Our target is a phage protein.

Target sequence: MSSNKKMAAEIRAAYANYGDNPDDWPEEVKQRIQGQTEEHHTAENNVLRNRILHGYTNKDIAQEYSKTPQYLQQLRGRMRRRHELNYQATPDELTQLKYNVDHMNKPNNQGVASVMHRDKDWVRCMREKLREANDEARR

Starting binder sequence: MTPEEILEAIKASLEIIKKIAERGGIPLGGRQDVLDSFDKAVEKGESNFTEEDVDEVANILIDVAYEYFKSRQ

Every structure and binding effect we discuss is inferred by computation, not observed in an experiment.

We begin with Glu56→Leu, in the binder's third helix. With this mutation in place, the binder is predicted to outperform the starting design. The glutamate only grazes the target's Ser66, whereas leucine rests against both Ser66 and Lys67 in that target loop. A lysine has a long hydrocarbon stem beneath its charge, and leucine plausibly makes good use of it. Although a few packing contacts slip elsewhere, this variant becomes the parent sequence, the one we build on.

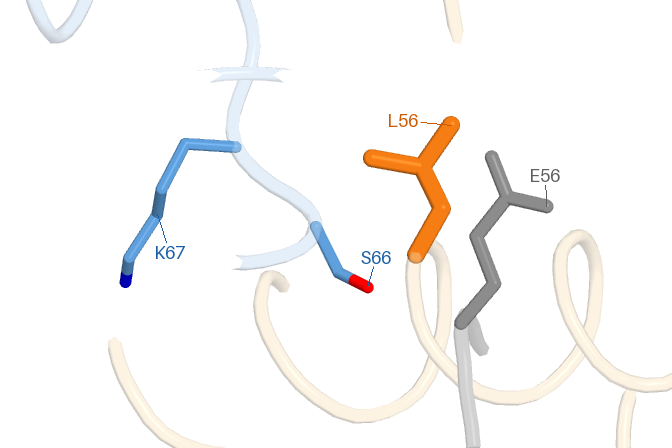
Glu56→Leu beside the target's Ser66 and Lys67, with the old side chain in gray, the new one in orange and target residues in blue. Dashes in these pictures mark polar contacts in a single prediction; the text follows the consensus of the predictions, so the two can differ.

The next round pairs Ile20→Val in the first helix with Tyr68→Thr in the third. Following these mutations, the binder is expected to bind about as tightly as the parent sequence. Position 20 trades the target's Pro22 for Tyr15. The short threonine gives up the tyrosine's packing on Pro22 and its hydrogen bond to the target's Asp23. New packing against the target's Ile11 and Arg12 may compensate. We keep the parent sequence.

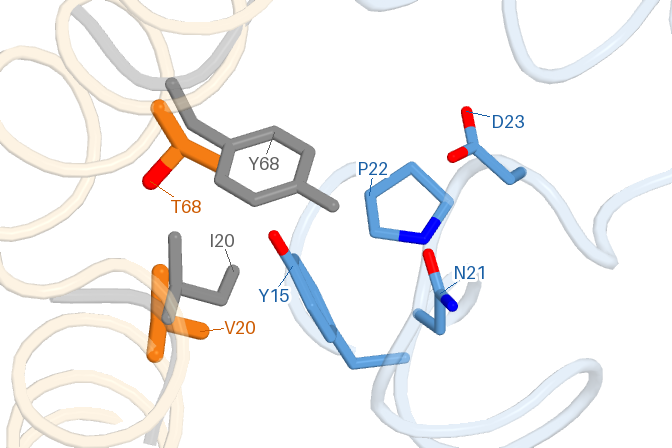
Tyr68→Thr and Ile20→Val, with the target's Tyr15, Asn21, Pro22 and Asp23.

Now take Ile62→Leu and Phe69→His, both in the third helix. In this variant, the binder's predicted hold on the target is weaker. Leucine keeps the isoleucine's partners, the target's Asn4, Met7 and His40. Phenylalanine, though, lies against the target's Pro22, Trp25, Lys30, Ile33 and Gln34, and the smaller, more polar histidine retains only Gln34. Leaving that largely hydrophobic patch is the likelier cause, though the pairing prevents us from being sure. Neither mutation is kept.

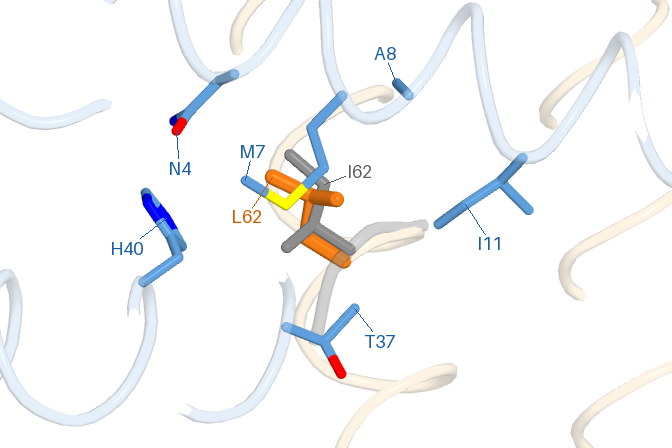
Ile62→Leu among the target's Asn4, Met7, Ala8, Ile11, Thr37 and His40.

Introduce Ser13→Asn in the first helix, and what you get is no real shift in predicted binding. Serine hydrogen-bonds to the target's Arg12, and so does asparagine. Either small polar side chain seems able to do the job, and the parent sequence stands.

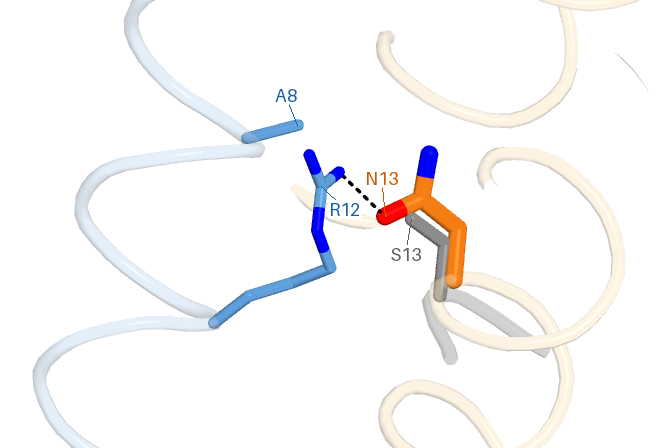
Ser13→Asn near the target's Ala8 and Arg12.

Assuming the binder acquires Glu15→Val in the first helix and Gln73→Arg at its C-terminus, the modelled complex is about as stable as before. Glutamate and valine alike just brush the target's Tyr15. At the terminus, a hydrogen bond to the target's Glu38 becomes a salt bridge. That sounds attractive, but a charge pair at a chain end competes with water and may be worth little. We leave both mutations behind.

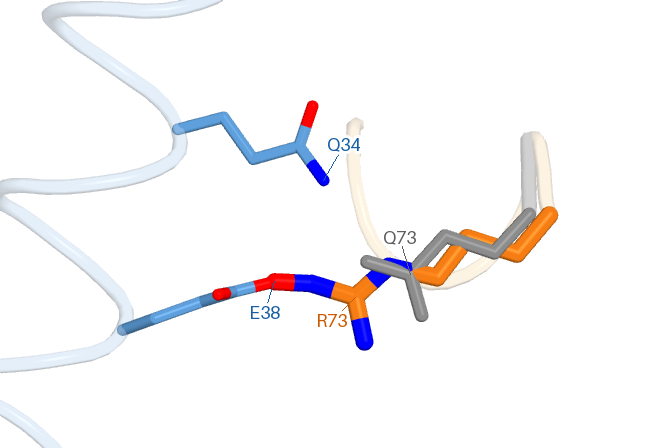
Gln73→Arg with the target's Gln34 and Glu38.

Introduced into the parent sequence, Glu15→Arg produces no net change in computed binding. The glutamate's faint contact with the target's Tyr15 gives way to an arginine with no lasting partner. Since even reversing the charge makes little difference, this position probably contributes little. Glu15 stays.

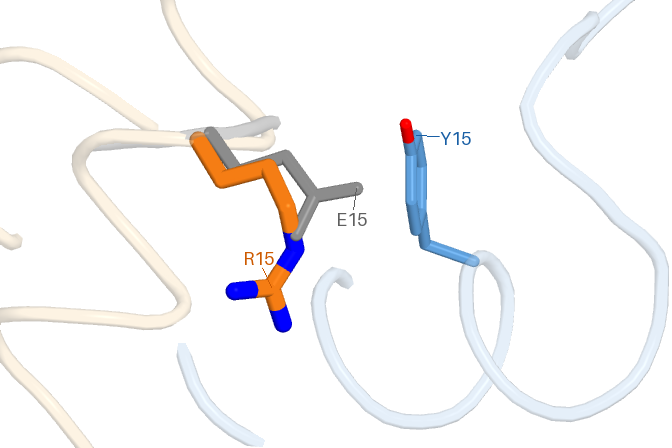
Glu15→Arg near the target's Tyr15.

With Ile16→Val in the first helix and Gln73→Arg in place, the binder is predicted to match the parent sequence. Valine is one carbon shorter than isoleucine, yet still sits against the target's Arg12 and Tyr15. Arg73 again forms its salt bridge with the target's Glu38, again without an evident benefit. Neither is carried forward.

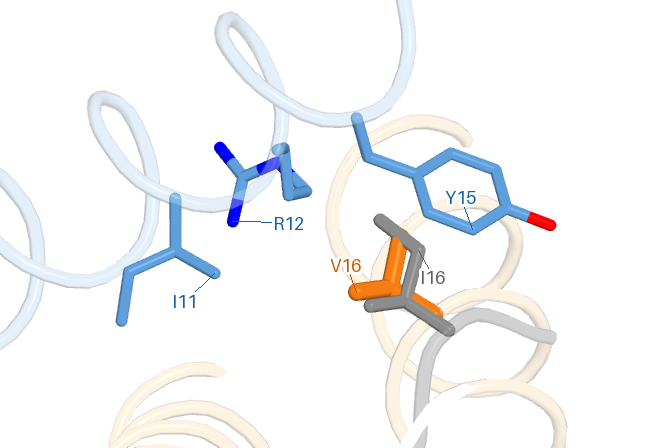
Ile16→Val with the target's Ile11, Arg12 and Tyr15.

Following Ala12→Ser and Arg23→Gln, both in the first helix, the binder is expected to bind about as tightly as before. Position 12 stays at the fringe of the target's Arg12. Gln23 preserves the arginine's hydrogen bond to the backbone of the target's Asp20, but loses the salt bridge to that residue and the packing on Asn21. The binder's Lys19 now pairs with Asp20, which may cover the loss. The parent sequence is unchanged.

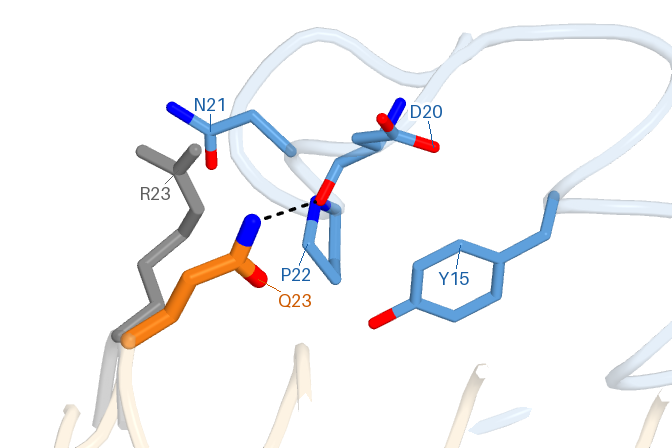
Arg23→Gln with the target's Tyr15, Asp20, Asn21 and Pro22.

In the Leu14→Lys variant, the binder's predicted hold on the target is essentially the same. Neither side chain at this first-helix position makes a sustained contact with the target, which probably explains why exchanging a greasy residue for a charged one matters so little. We stay with leucine.

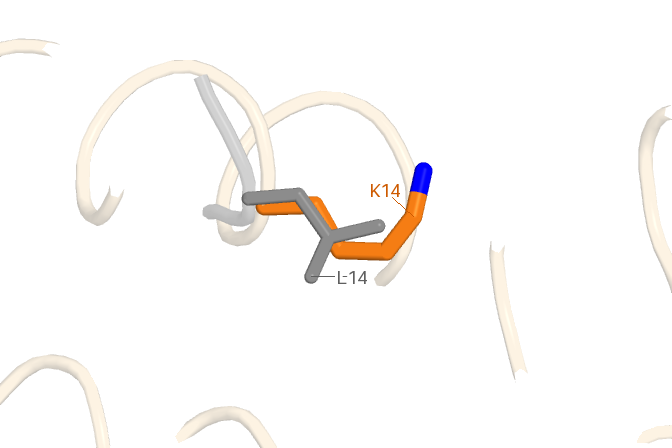
Leu14→Lys, with no target residue close enough to be drawn.

Introduce Lys19→Asn and Ile20→Ser, neighbours in the first helix, and predicted binding hardly moves. The lysine lies along the target's Tyr15 and Asp20, while asparagine scarcely reaches Asp20. Serine replaces the isoleucine's packing on the target's Pro22 with a hydrogen bond to Tyr15. This edge of the interface appears to accept polar and nonpolar contacts alike, and we keep the parent sequence.

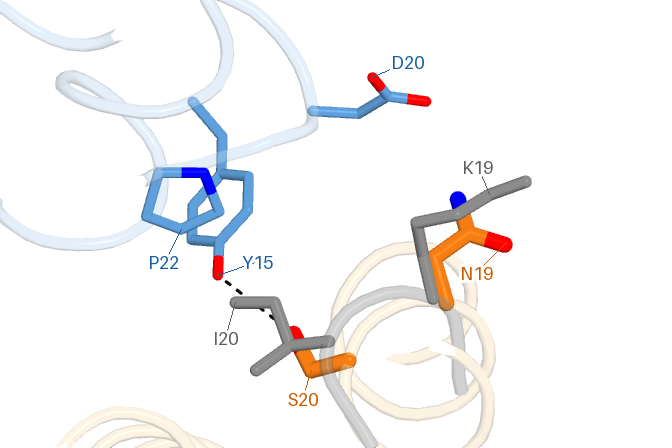
Lys19→Asn and Ile20→Ser with the target's Tyr15, Asp20 and Pro22.

Assuming the binder acquires Ala9→Ile in the first helix and Gly29→Glu in the loop after it, the modelled complex is more stable. Isoleucine packs against the target's Arg12, which alanine only skims. Glycine has no steady partner, but glutamate lies on the target's Tyr71 and forms a salt bridge with Arg78.

Its neighbours join in. The binder's Gly30 makes a backbone hydrogen bond to the target's Thr68, Arg31 leans on the target's Tyr71, and Val34 meets Thr68. Some contacts with the target's Lys5 are lost, as is the hydrogen bond from the binder's Ser13. The newly engaged patch is an appealing explanation, but we cannot divide the credit between the mutations. Both enter the parent sequence.

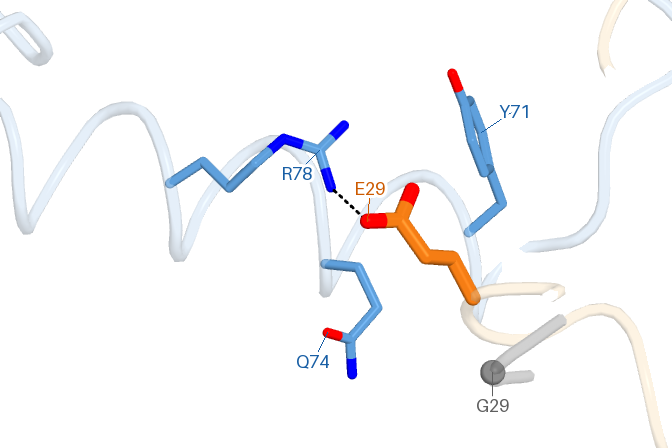
Gly29→Glu with the target's Tyr71, Gln74 and Arg78, the old binder laid onto the new pose.

Introduced into this new parent sequence, Gly30→Pro and Leu56→Ile produce a large loss in predicted binding. Proline touches the target's Ser66 and Lys67, but the glycine's backbone hydrogen bond to Thr68 is gone. Proline lacks an amide hydrogen and restricts the backbone, so it may distort the loop. Consistent with that, the binder's Glu29 lets go of the target's Arg78, and Arg31 leaves Tyr71. Ile56, which branches closer to the backbone than leucine, also loses contact with the target's Lys67. Either mutation could be responsible, and both are dropped.

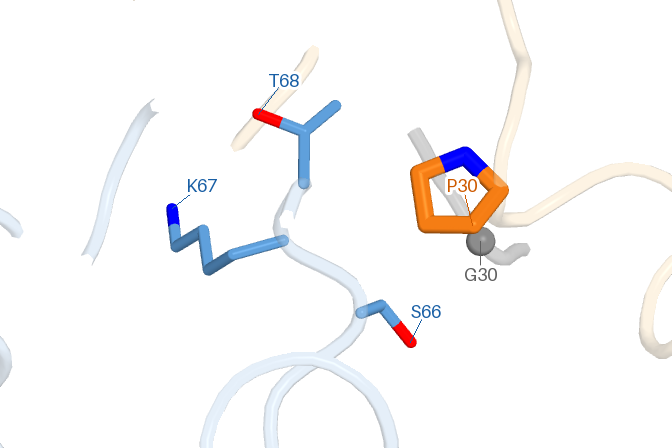
Gly30→Pro with the target's Ser66, Lys67 and Thr68, the old binder laid onto the new pose.

With Ile62→Asp and Phe69→Arg in place, the binder is predicted to underperform the parent sequence by a wide margin. Here isoleucine nestles among the target's Asn4, Met7, Thr37 and His40. Aspartate keeps Met7 and hydrogen-bonds to His40 and His41, but gives up Asn4 and Thr37. Arg69, like the histidine earlier, holds only the target's Gln34. Both mutations put a charge where a hydrophobic side chain was packed, and the new hydrogen bonds probably cannot repay that cost. We keep neither.

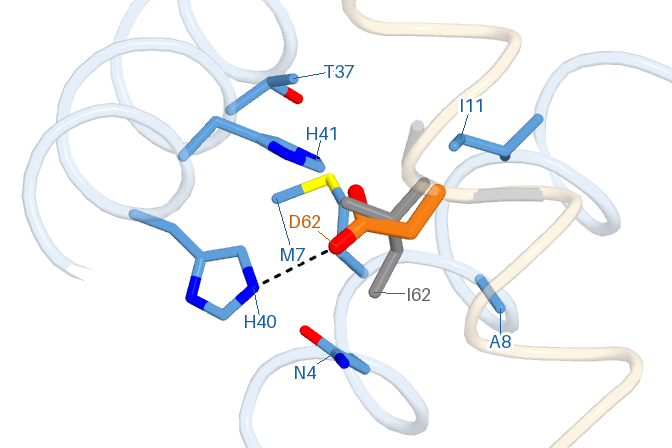
Ile62→Asp among the target's Asn4, Met7, Thr37, His40 and His41.

Following Ile62→Trp alone, the binder is expected to bind much less tightly. Tryptophan contacts the target's Met7, His40 and His41, but loses the isoleucine's packing on Asn4 and Thr37. Nearby, the binder's Asn59 loses its hydrogen bond to the backbone of the target's Ser66. This round isolates position 62, and it suggests that hydrophobicity is not enough: the site seems to fit a compact side chain better than a broad ring. Isoleucine stays.

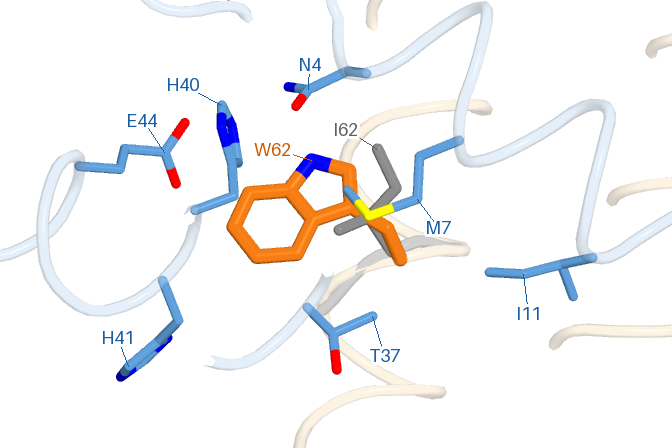
Ile62→Trp among the target's Asn4, Met7, Thr37, His40, His41 and Glu44.

In the Ile9→Val variant, the binder's computed hold on the target is about the same. Valine packs on the target's Arg12 just as isoleucine does, so the extra carbon appears dispensable. The parent sequence retains Ile9.

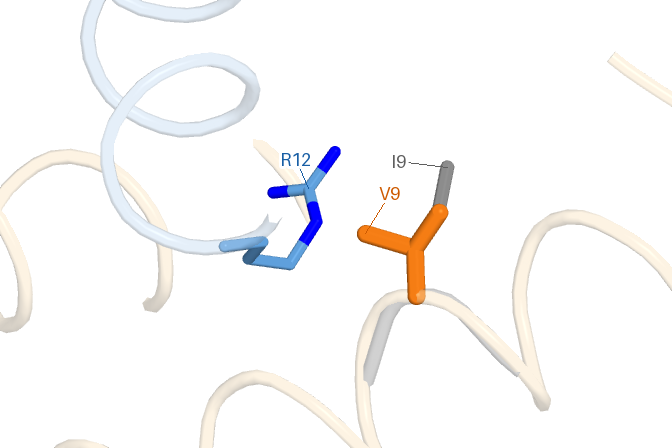
Ile9→Val beside the target's Arg12.

Introduce Asn59→Gln and Tyr66→Asn, both in the third helix, and what you get is a steep decline in predicted binding. The longer glutamine keeps the hydrogen bond to the target's Asn4 and reaches Tyr71, but forfeits the asparagine's bonds to the backbone of the target's Tyr65 and Ser66. The binder's Tyr66 spans the target's Thr37, Glu38 and His41, whereas its small replacement reaches only Thr37. The binder's loop also loses its salt bridge to Arg78 and its hydrogen bond to Thr68. Altered reach and lost aromatic packing could both matter, and neither mutation is kept.

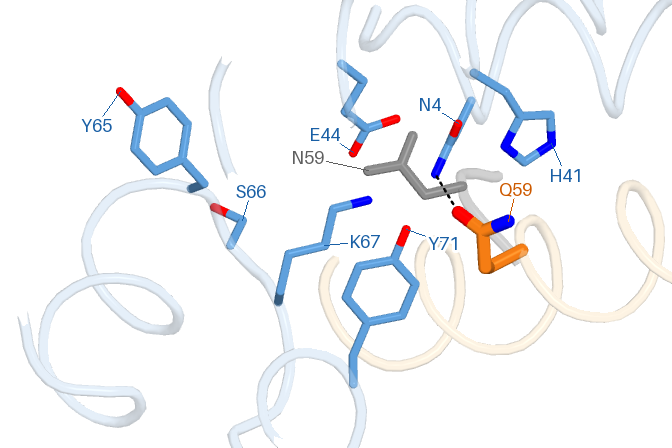
Asn59→Gln with the target's Asn4, Tyr65, Ser66, Lys67 and Tyr71.

Our best design, then, carries Glu56→Leu, Ala9→Ile and Gly29→Glu. It is predicted to bind far better than the starting design, and its interface is modelled with confidence.

Final binder sequence: MTPEEILEIIKASLEIIKKIAERGGIPLEGRQDVLDSFDKAVEKGESNFTEEDVDLVANILIDVAYEYFKSRQ

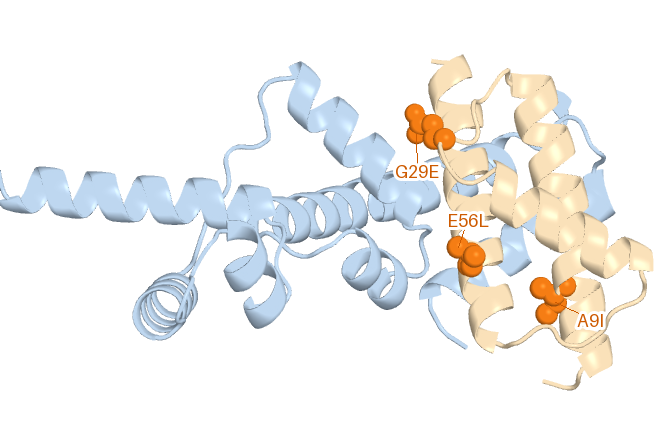
The whole final complex, with the target in pale blue, the binder in pale orange and the side chains that differ from the start as orange spheres.

So what does this target want? The predictions favor a well-fitted third helix in the binder. That means a compact aliphatic residue at position 62, against the target's Met7 and His40, and leucine at 56, against Lys67. With less certainty, because these positions changed only in pairs, they favor phenylalanine at 69 on the patch around the target's Trp25 and Ile33, tyrosine at 66 across Thr37, Glu38 and His41, and asparagine at 59 to reach the target's backbone.

They also favor the combination of a branched hydrophobic residue at binder position 9, against the target's Arg12, and a loop in which Glu29 meets the target's Tyr71 and Arg78 while Gly30 bonds to Thr68. Binder positions 12 to 16, 19, 20, 23, 68 and 73 tolerate the substitutions tried, without a predicted gain.

The clearest thing to avoid is a bulky ring at 62. The paired mutations also caution against a charge at 62, polar or charged replacements at 69, proline at 30, isoleucine at 56, a longer side chain at 59 and a small one at 66.